The site on the DUF4351 domain-containing protein from Clostridium posed a problem of mixed chemistry. Its largely helical surface set leucine, isoleucine and aromatic side chains among glutamates, so a binder had to cover nonpolar patches without stranding the charges beside them. The binder was an antibody Fv, with heavy-chain (HC) and light-chain (LC) residues numbered sequentially along each chain. All structures and outcomes here came from computation, with a structure prediction deciding each comparison and no assay behind it.

Target sequence: MGKAEEELRMTDLGKSLIQEEIEKRKAELLIKMLMQKFKKVSDEYKGKIKILPEETIELIATYIFELNSVEELEKYF

Starting design: VH: EVQLVESGGGLVQPGGSLRLSCAASGFTVSNYRIHWVRQAPGKGLEWVASIFSSQGSTYYADSVKGRFTISADTSKNTAYLQMNSLRAEDTAVYYCARSQFPDGFDYWGQGTLVTVSS VL: DIQMTQSPSSLSASVGDRVTITCRASQSIYFVLAWYQQKPGKAPKLLIYSADKLESGVPSRFSGSRSGTDFTLTISSLQPEDFATYYCQQHRYNPYTFGQGTKVEIK

Backbone model:
């Protein structure tokens, strides 16, 4: 394994770790928004939201004012 | 058992008015977005209007703004399209359909024909 | 407004052929794209929702895929009942917009 290949792998690992943190923060923000609107989100749903793809979290955030309940998110899980 | 049934189409002169109905069964209208989509003879599909009555939201295509009004009566589980100042280019089959965020339009009625001609 | 550029506008194919139809959105619509089948004199029927999800009761020979703002409907082995017009639709942003349609005809 050459130095250039190792450096590329470390760069790829760095990008992956940053992307994971962005996804975690977006999921936490969505949970806060849902708590603000609905006053409660079960621990089960919080866990499921935290593992959603980033694009799905973003889409839900754009439609949050049109949600009538947290249970409407079940179709994403 | 989900069903949408359009009615109220017919022949009308330019400048006239019609009211279309979309009677829903097998689901509660206020839990869904209800849409009107039209199709002129031999042409493609064109979205016309939408209502999400639980949120009080209505939306219109530019071609019908100011002339058409979408509404819903939850006690009758029915949506309506009031069409005023009709033009020849409004001639089409009018479909109603439903959706639930972010899914597609999963159920459609069979359509009602509106013909605007002198 | 988001333009949905659908191609081809028509195609001729034989039973058993693999058919692909494409749709390009003029800007990002996330995955909020649906595919419909319409036969003459009938209402449109939902085939695919959320870009790649197969609607209940739709044969598995239909599939959808996405790459950025490019969306594809594929029929893996065309059947006699698949001769129809197909439409894509974005419904992420108002006004909701359809592609112009693709008529699939028997060769």
């Amino acid at each position: 394994m050459g130095k250039a290949e190792e450096e590329l792998r470390m760069t790829d690992l760095g990008k992956s770790l940053i992307q994971e943190e962005i996804e975690k923060r977006k999921a936490e923000l969505l949970i806060k928004m849902l708590m603000q609107k609905f006053k409660k989100v079960s621990d089960e749903y919080k866990g499921k939201i935290k593992i959603l793809p980033e694009e799905t979290i973003e889409l839900i955030a754009t439609y949050i004012f049109e949600l009538n309940s947290v249970e409407e998110l079940e179709k994403y899980f | 058992e989900v069903q949408l049934v359009e009615s109220g189409g017919g022949l009308v002169q330019p400048g006239g008015s019609l009211r279309l109905s979309c009677a829903a069964s097998g689901f509660t209208v206020s839990n869904y977005r209800i849409h009107w989509v039209r199709q002129a003879p031999g042409k493609g599909l064109e979205w016309v209007a939408s209502i999400f009555s639980s949120q009080g939201s209505t939306y219109y295509a530019d071609s019908v703004k100011g002339r058409f009004t979408i509404s819903a009566d939850t006690s009758k589980n029915t949506a309506y399209l009031q069409m005023n100042s009709l033009r020849a280019e409004d001639t089409a089959v009018y479909y109603c359909a439903r959706s639930q965020f972010p899914d597609g339009f999963d159920y459609w009625g069979q359509g009602t024909l509106v013909t605007v001609s002198s | 407004d988001i333009q949905m550029t659908q191609s081809p506008s028509s195609l001729s194919a034989s039973v058993g052929d693999r058919v692909t139809i494409t749709c390009r959105a003029s800007q990002s619509i996330y995955f909020v794209l649906a595919w419909y089948q319409q036969k003459p004199g009938k209402a449109p029927k939902l085939l695919i929702y959320s870009a790649d999800k197969l609607e209940s009761g739709v044969p598995s020979r239909f599939s959808g895929s996405r790459s950025g703002t490019d969306f594809t409907l594929t029929i893996s082995s065309l059947q006699p009942e698949d001769f129809a017009t197909y439409y894509c639709q974005q419904h992420r942003y108002n006004p909701y917009t359809f592609g112009q349609g693709t008529k699939v005809e028997i060769k």

In the starting model, HC Arg33 formed a salt bridge with target Glu66, and LC Arg66, a framework residue, formed another with target Glu55. CDR-H3 lay against target Leu59, Tyr63, Lys75 and Tyr76. Each variant was made from, and compared with, the best design so far, called the parent.

## Variant 1: HC Ser54Asp, LC Tyr30Asp and LC Arg92Ser

In the starting design, HC Ser54 hydrogen-bonded to target Asn68, LC Tyr30 rested against target Glu55, and LC Arg92 hydrogen-bonded to target Thr62. Replacing all three was predicted to be damaging, and the parent was kept.

The variant could not be placed reliably on the target, so its contacts were unknown. Adding two carboxylates and removing a positive charge may have been unfavorable near a glutamate-rich surface, but no single replacement could be blamed.

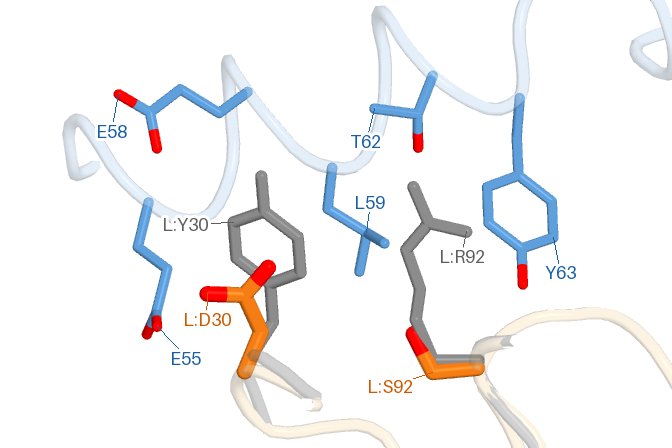
LC Tyr30Asp and LC Arg92Ser are laid onto the parent's pose near target Glu55, Glu58, Leu59, Thr62 and Tyr63, with old side chains gray, new ones orange and target residues blue. The close-ups each come from a single predicted structure, whose polar contacts are dashed; some don't hold up in repeat predictions, and the text doesn't count them.

## Variant 2: HC Phe52Lys

HC Phe52, in CDR-H2, lay against target Glu66. With lysine in its place, predicted affinity was about the same, and the replacement was not carried forward.

This variant also lacked a dependable pose. A lysine might have offset the loss of the ring through attraction to the glutamate, but there was no structural evidence for such a pairing.

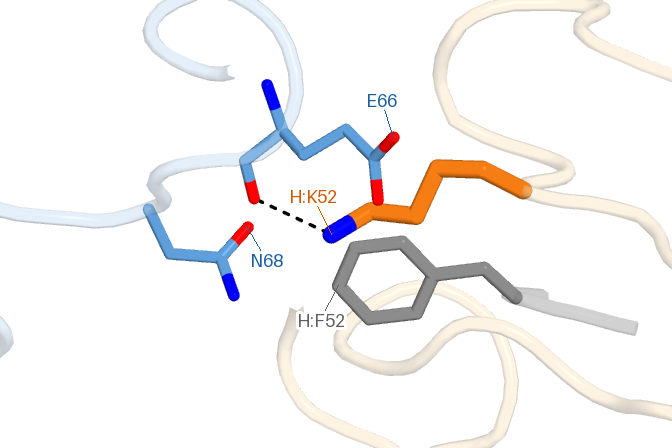
HC Phe52Lys is shown with target Glu66 and Asn68.

## Variant 3: HC Phe52Trp

The same phenylalanine beside target Glu66 was next replaced with tryptophan. Computed binding went down, so the starting design remained the parent.

Again the placement was too uncertain to read contacts from. Since a flexible lysine had been tolerated, the bulk of the rigid indole seemed a likelier difficulty than the loss of phenylalanine itself.

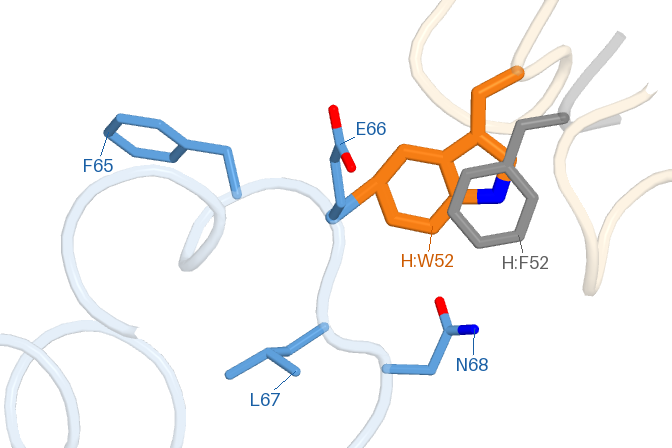
HC Phe52Trp is shown with target Phe65, Glu66, Leu67 and Asn68.

## Variant 4: HC Pro102Met

HC Pro102, in CDR-H3, touched target Leu59, Lys75 and Tyr76. Predicted binding was far stronger with methionine, and this variant became the parent.

The methionine kept Leu59 and Tyr76, left Lys75, and reached target Ile60 and Tyr63. The whole pose shifted as well. HC Phe52 and HC Gln55 met target Phe65, and HC Arg33 added packing against Glu66. HC Gln55 gave up target Glu66 and Asn68, while HC Phe101 moved off Leu59 and sat among target Ile60, Tyr63, Leu67, Leu73 and Tyr76.

A long, flexible, nonpolar side chain probably filled the space between these hydrophobic residues better than proline's short ring. Removing proline's backbone constraint may also have helped the loop settle.

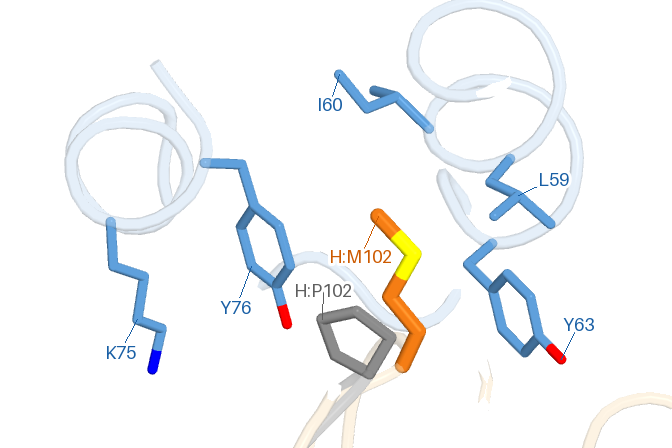
HC Pro102Met is shown with target Leu59, Ile60, Tyr63, Lys75 and Tyr76.

## Variant 5: HC Phe52Lys, HC Phe101Trp and LC His91Asn

HC Phe52 now contacted target Phe65 and Glu66. HC Phe101 occupied its hydrophobic cluster and made a backbone hydrogen bond to Glu66, and LC His91 made one to target Tyr63. The triple variant underperformed in silico and was set aside.

HC Lys52 only grazed target Glu66 and Asn68. HC Trp101 kept the same hydrophobic neighbors but lost the backbone bond, whereas LC Asn91 preserved its own. Among other adjustments, HC Met102 lost target Ile60, and HC Gln100 switched its hydrogen bond from target Asn68 to Glu72.

The larger indole may have crowded the methionine, or lysine may have cost more now that the ring it replaced reached Phe65. The combined replacements left these explanations unresolved.

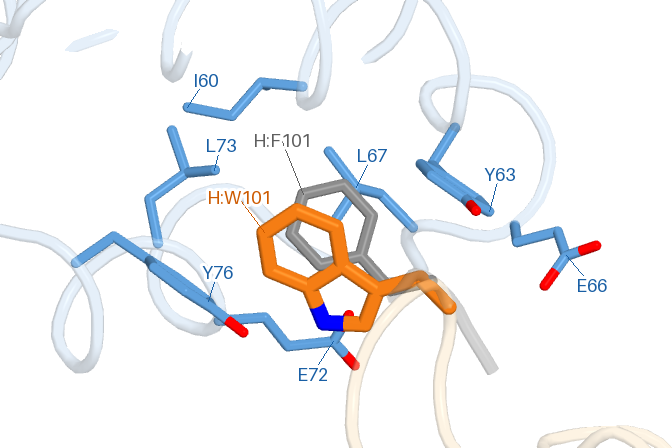
HC Phe101Trp is shown with target Ile60, Tyr63, Glu66, Leu67, Glu72, Leu73 and Tyr76.

## Variant 6: LC Arg92His

In the shifted pose, LC Arg92 of CDR-L3 leaned on target Tyr63. Histidine here was predicted to be advantageous and was carried forward.

The imidazole both packed against Tyr63 and hydrogen-bonded to it, while the backbone bond from LC His91 to that tyrosine disappeared. A compact polar ring probably suited the phenol better than a long, mobile arginine, offering a flat face and a bonding partner together.

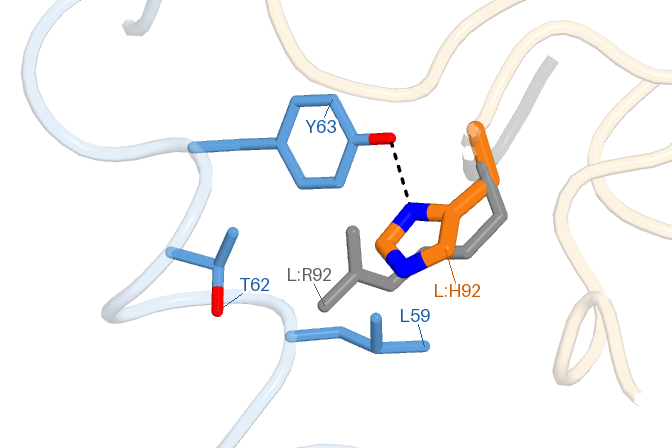
LC Arg92His is shown with target Leu59, Thr62 and Tyr63.

## Variant 7: HC Ile34Met

HC Ile34, in CDR-H1, had no persistent contact with the target. Methionine left computed binding essentially unchanged, and the parent stood.

The new side chain did not engage the target either. This position usually points into the antibody's core, where one nonpolar residue could plausibly stand in for another.

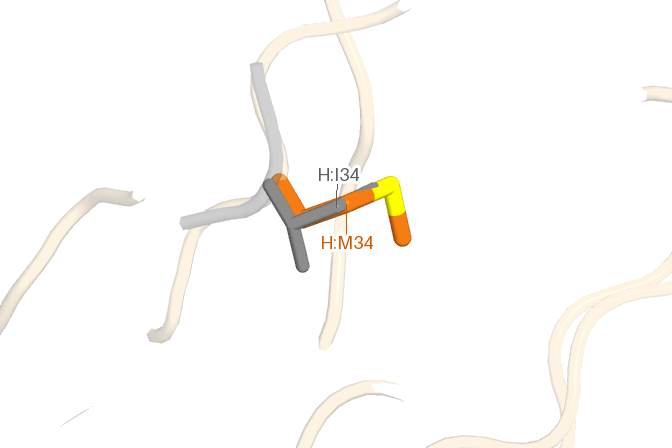
HC Ile34Met is shown, with no target residue close enough to be drawn.

## Variant 8: LC Tyr30Gln

LC Tyr30, in CDR-L1, lay across target Glu55 and Leu59. Glutamine was predicted to be tolerated, though without a gain that would displace the parent.

It touched the same residues, while neighboring LC Phe31 lost contact with target Tyr76. The aromatic ring at position 30 therefore appeared dispensable.

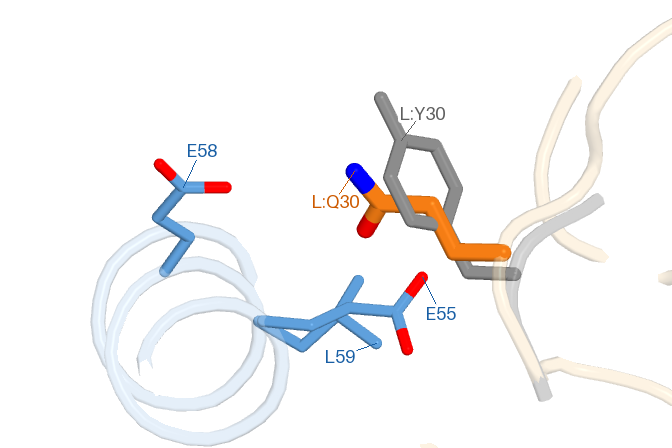
LC Tyr30Gln is shown with target Glu55, Glu58 and Leu59.

## Variant 9: HC Phe105Leu

HC Phe105, at the base of CDR-H3, made no lasting target contact. The leucine variant performed on a par with the parent in silico and was not retained.

Leucine also stayed clear of the target. Elsewhere, target Glu66 lost its packing with HC Arg33 and its backbone bond from HC Phe101, and LC Phe31 slipped off target Tyr76. These losses evidently carried little net cost in the model.

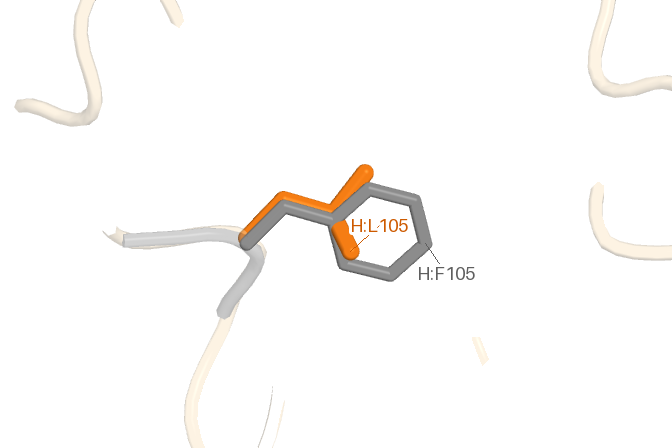
HC Phe105Leu is shown, with no target residue near enough to appear.

## Variant 10: HC Ile34Met, HC Ser99Thr and LC Tyr30Pro

Neither HC Ile34 nor HC Ser99 touched the target consistently, whereas LC Tyr30 still covered target Glu55 and Leu59. Predicted affinity was higher with the three replacements, and all passed into the new parent.

HC Met34 and HC Thr99 remained out of contact. LC Pro30 kept only Leu59, but the backbone of LC Phe31 gained a hydrogen bond to Glu55. HC Gln100 exchanged target Asn68 for Glu72, and target Glu66 again lost the HC Arg33 packing and the HC Phe101 backbone bond.

Proline may have held CDR-L1 in a shape suited to the new bond, and threonine may have steadied CDR-H3. Ile34Met alone had been neutral, which pointed toward the other two or the combination, but neither was tested separately.

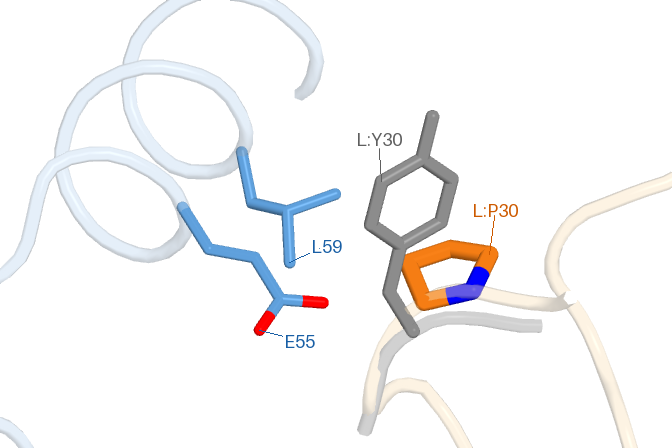
LC Tyr30Pro is shown with target Glu55 and Leu59.

## Variant 11: LC His92Trp

LC His92 held target Tyr63 through both packing and a hydrogen bond. With tryptophan, predicted binding was far weaker, and histidine stayed.

The indole spread across target Leu59, Thr62 and Tyr63 but made no hydrogen bond to the tyrosine, and LC Phe31 lost target Tyr76. Broader contact apparently could not compensate for the missing bond and the extra bulk. Arginine had also lacked that bond, consistent with its contributing to histidine's advantage.

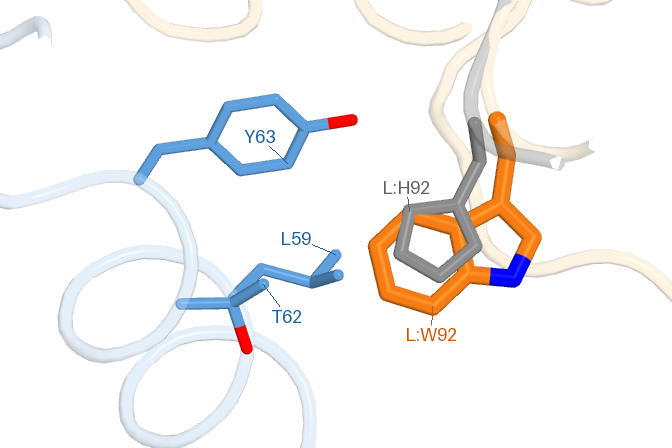
LC His92Trp is shown with target Leu59, Thr62 and Tyr63.

## Variant 12: LC Phe31Ile

LC Phe31 contacted target Glu55, Thr56, Leu59 and Tyr76, besides bonding to Glu55 through its backbone. Isoleucine lowered computed binding and was not adopted.

Only the Leu59 contact survived. The shorter, branched side chain probably could not span the surface covered by the phenyl ring, and the loss of the backbone bond suggested that the loop also sat differently.

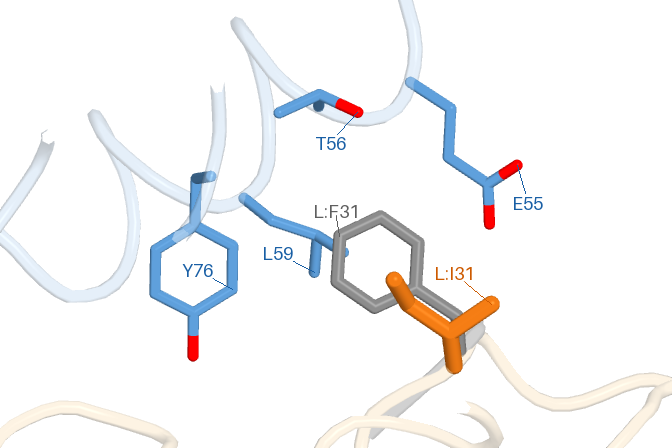
LC Phe31Ile is shown with target Glu55, Thr56, Leu59 and Tyr76.

## Variant 13: HC Asn31Ser

HC Asn31, in CDR-H1, hydrogen-bonded through its backbone to target Asn68. Serine made no appreciable difference to predicted affinity, so the parent was unchanged.

The bond persisted, as was reasonable for an interaction that did not use the binder's side chain.

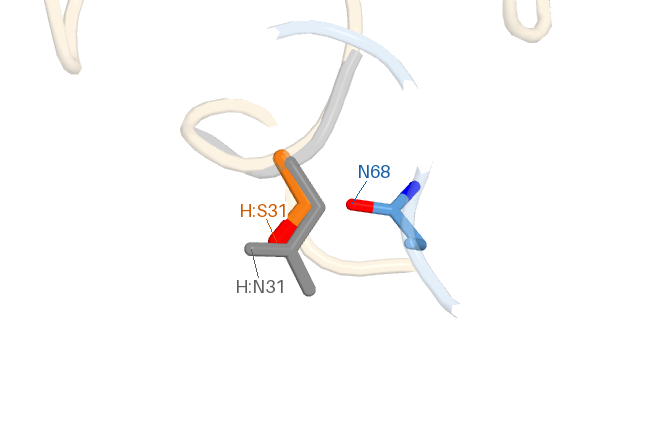
HC Asn31Ser is shown with target Asn68.

## Variant 14: HC Met102Trp

HC Met102 nestled among target Leu59, Ile60, Tyr63 and Tyr76. The tryptophan variant underperformed the parent in silico, and methionine was kept.

Tryptophan reached the same residues, but the surroundings rearranged. HC Asn31 lost its bond to target Asn68, HC Phe52 left target Phe65, and HC Gln100 traded target Glu72 for Lys75. HC Arg33 and HC Phe101 gained packing against target Glu66. The rigid indole perhaps fitted only by displacing the heavy-chain loops.

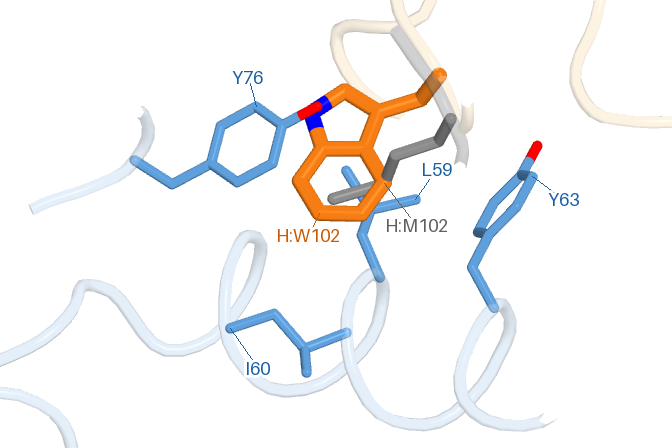
HC Met102Trp is shown with target Leu59, Ile60, Tyr63 and Tyr76.

## Variant 15: HC Met102Val

The same methionine, spanning target Leu59, Ile60, Tyr63 and Tyr76, was replaced with valine. This was predicted to be damaging, and the parent was retained.

Valine touched the tyrosines but fell short of Leu59 and Ile60. HC Asn31 also lost its bond to target Asn68, and LC Val32 lost target Tyr63. Taken with proline and tryptophan, the result suggested that this position needed both reach and flexibility.

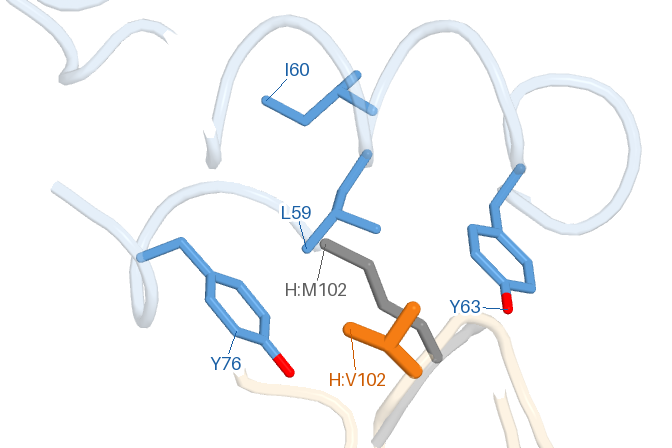
HC Met102Val is shown with target Leu59, Ile60, Tyr63 and Tyr76.

## The final design and its interface

The best design was variant 10, carrying HC Ile34Met, Ser99Thr and Pro102Met with LC Tyr30Pro and Arg92His. Its interface was modelled with confidence, and its predicted binding was far stronger than that of the starting design.

Final design: VH: EVQLVESGGGLVQPGGSLRLSCAASGFTVSNYRMHWVRQAPGKGLEWVASIFSSQGSTYYADSVKGRFTISADTSKNTAYLQMNSLRAEDTAVYYCARTQFMDGFDYWGQGTLVTVSS VL: DIQMTQSPSSLSASVGDRVTITCRASQSIPFVLAWYQQKPGKAPKLLIYSADKLESGVPSRFSGSRSGTDFTLTISSLQPEDFATYYCQQHHYNPYTFGQGTKVEIK

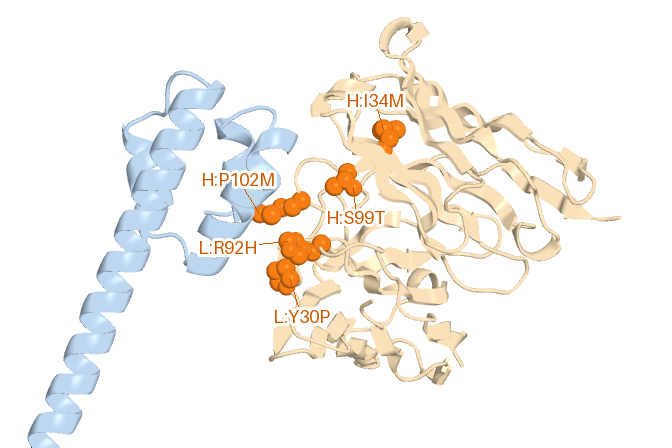
The final complex is shown with the target pale blue, the binder pale orange, and side chains that differ from the start as orange spheres.

The predictions favored a closely fitted hydrophobic center over target Leu59, Ile60, Tyr63, Leu67, Leu73 and Tyr76, occupied by HC Phe101 and a long, flexible methionine at HC 102. Beside it, they favored a phenyl ring at LC 31 and a compact, hydrogen-bonding histidine at LC 92 against target Tyr63. LC 30 and HC 31 were more permissive, as were HC 34 and HC 105 away from the interface.

Salt bridges framed this center in the final model, joining HC Arg33 to target Glu66, HC Asp103 to target Lys75, and LC Arg66 to target Glu55, although none was tested by replacement. The predictions argued against short side chains at HC 102 and LC 31 and, more tentatively, against added negative charge near the target's glutamates. They also disfavored bulk for its own sake: tryptophan lowered computed binding when introduced alone at HC 52, HC 102 or LC 92.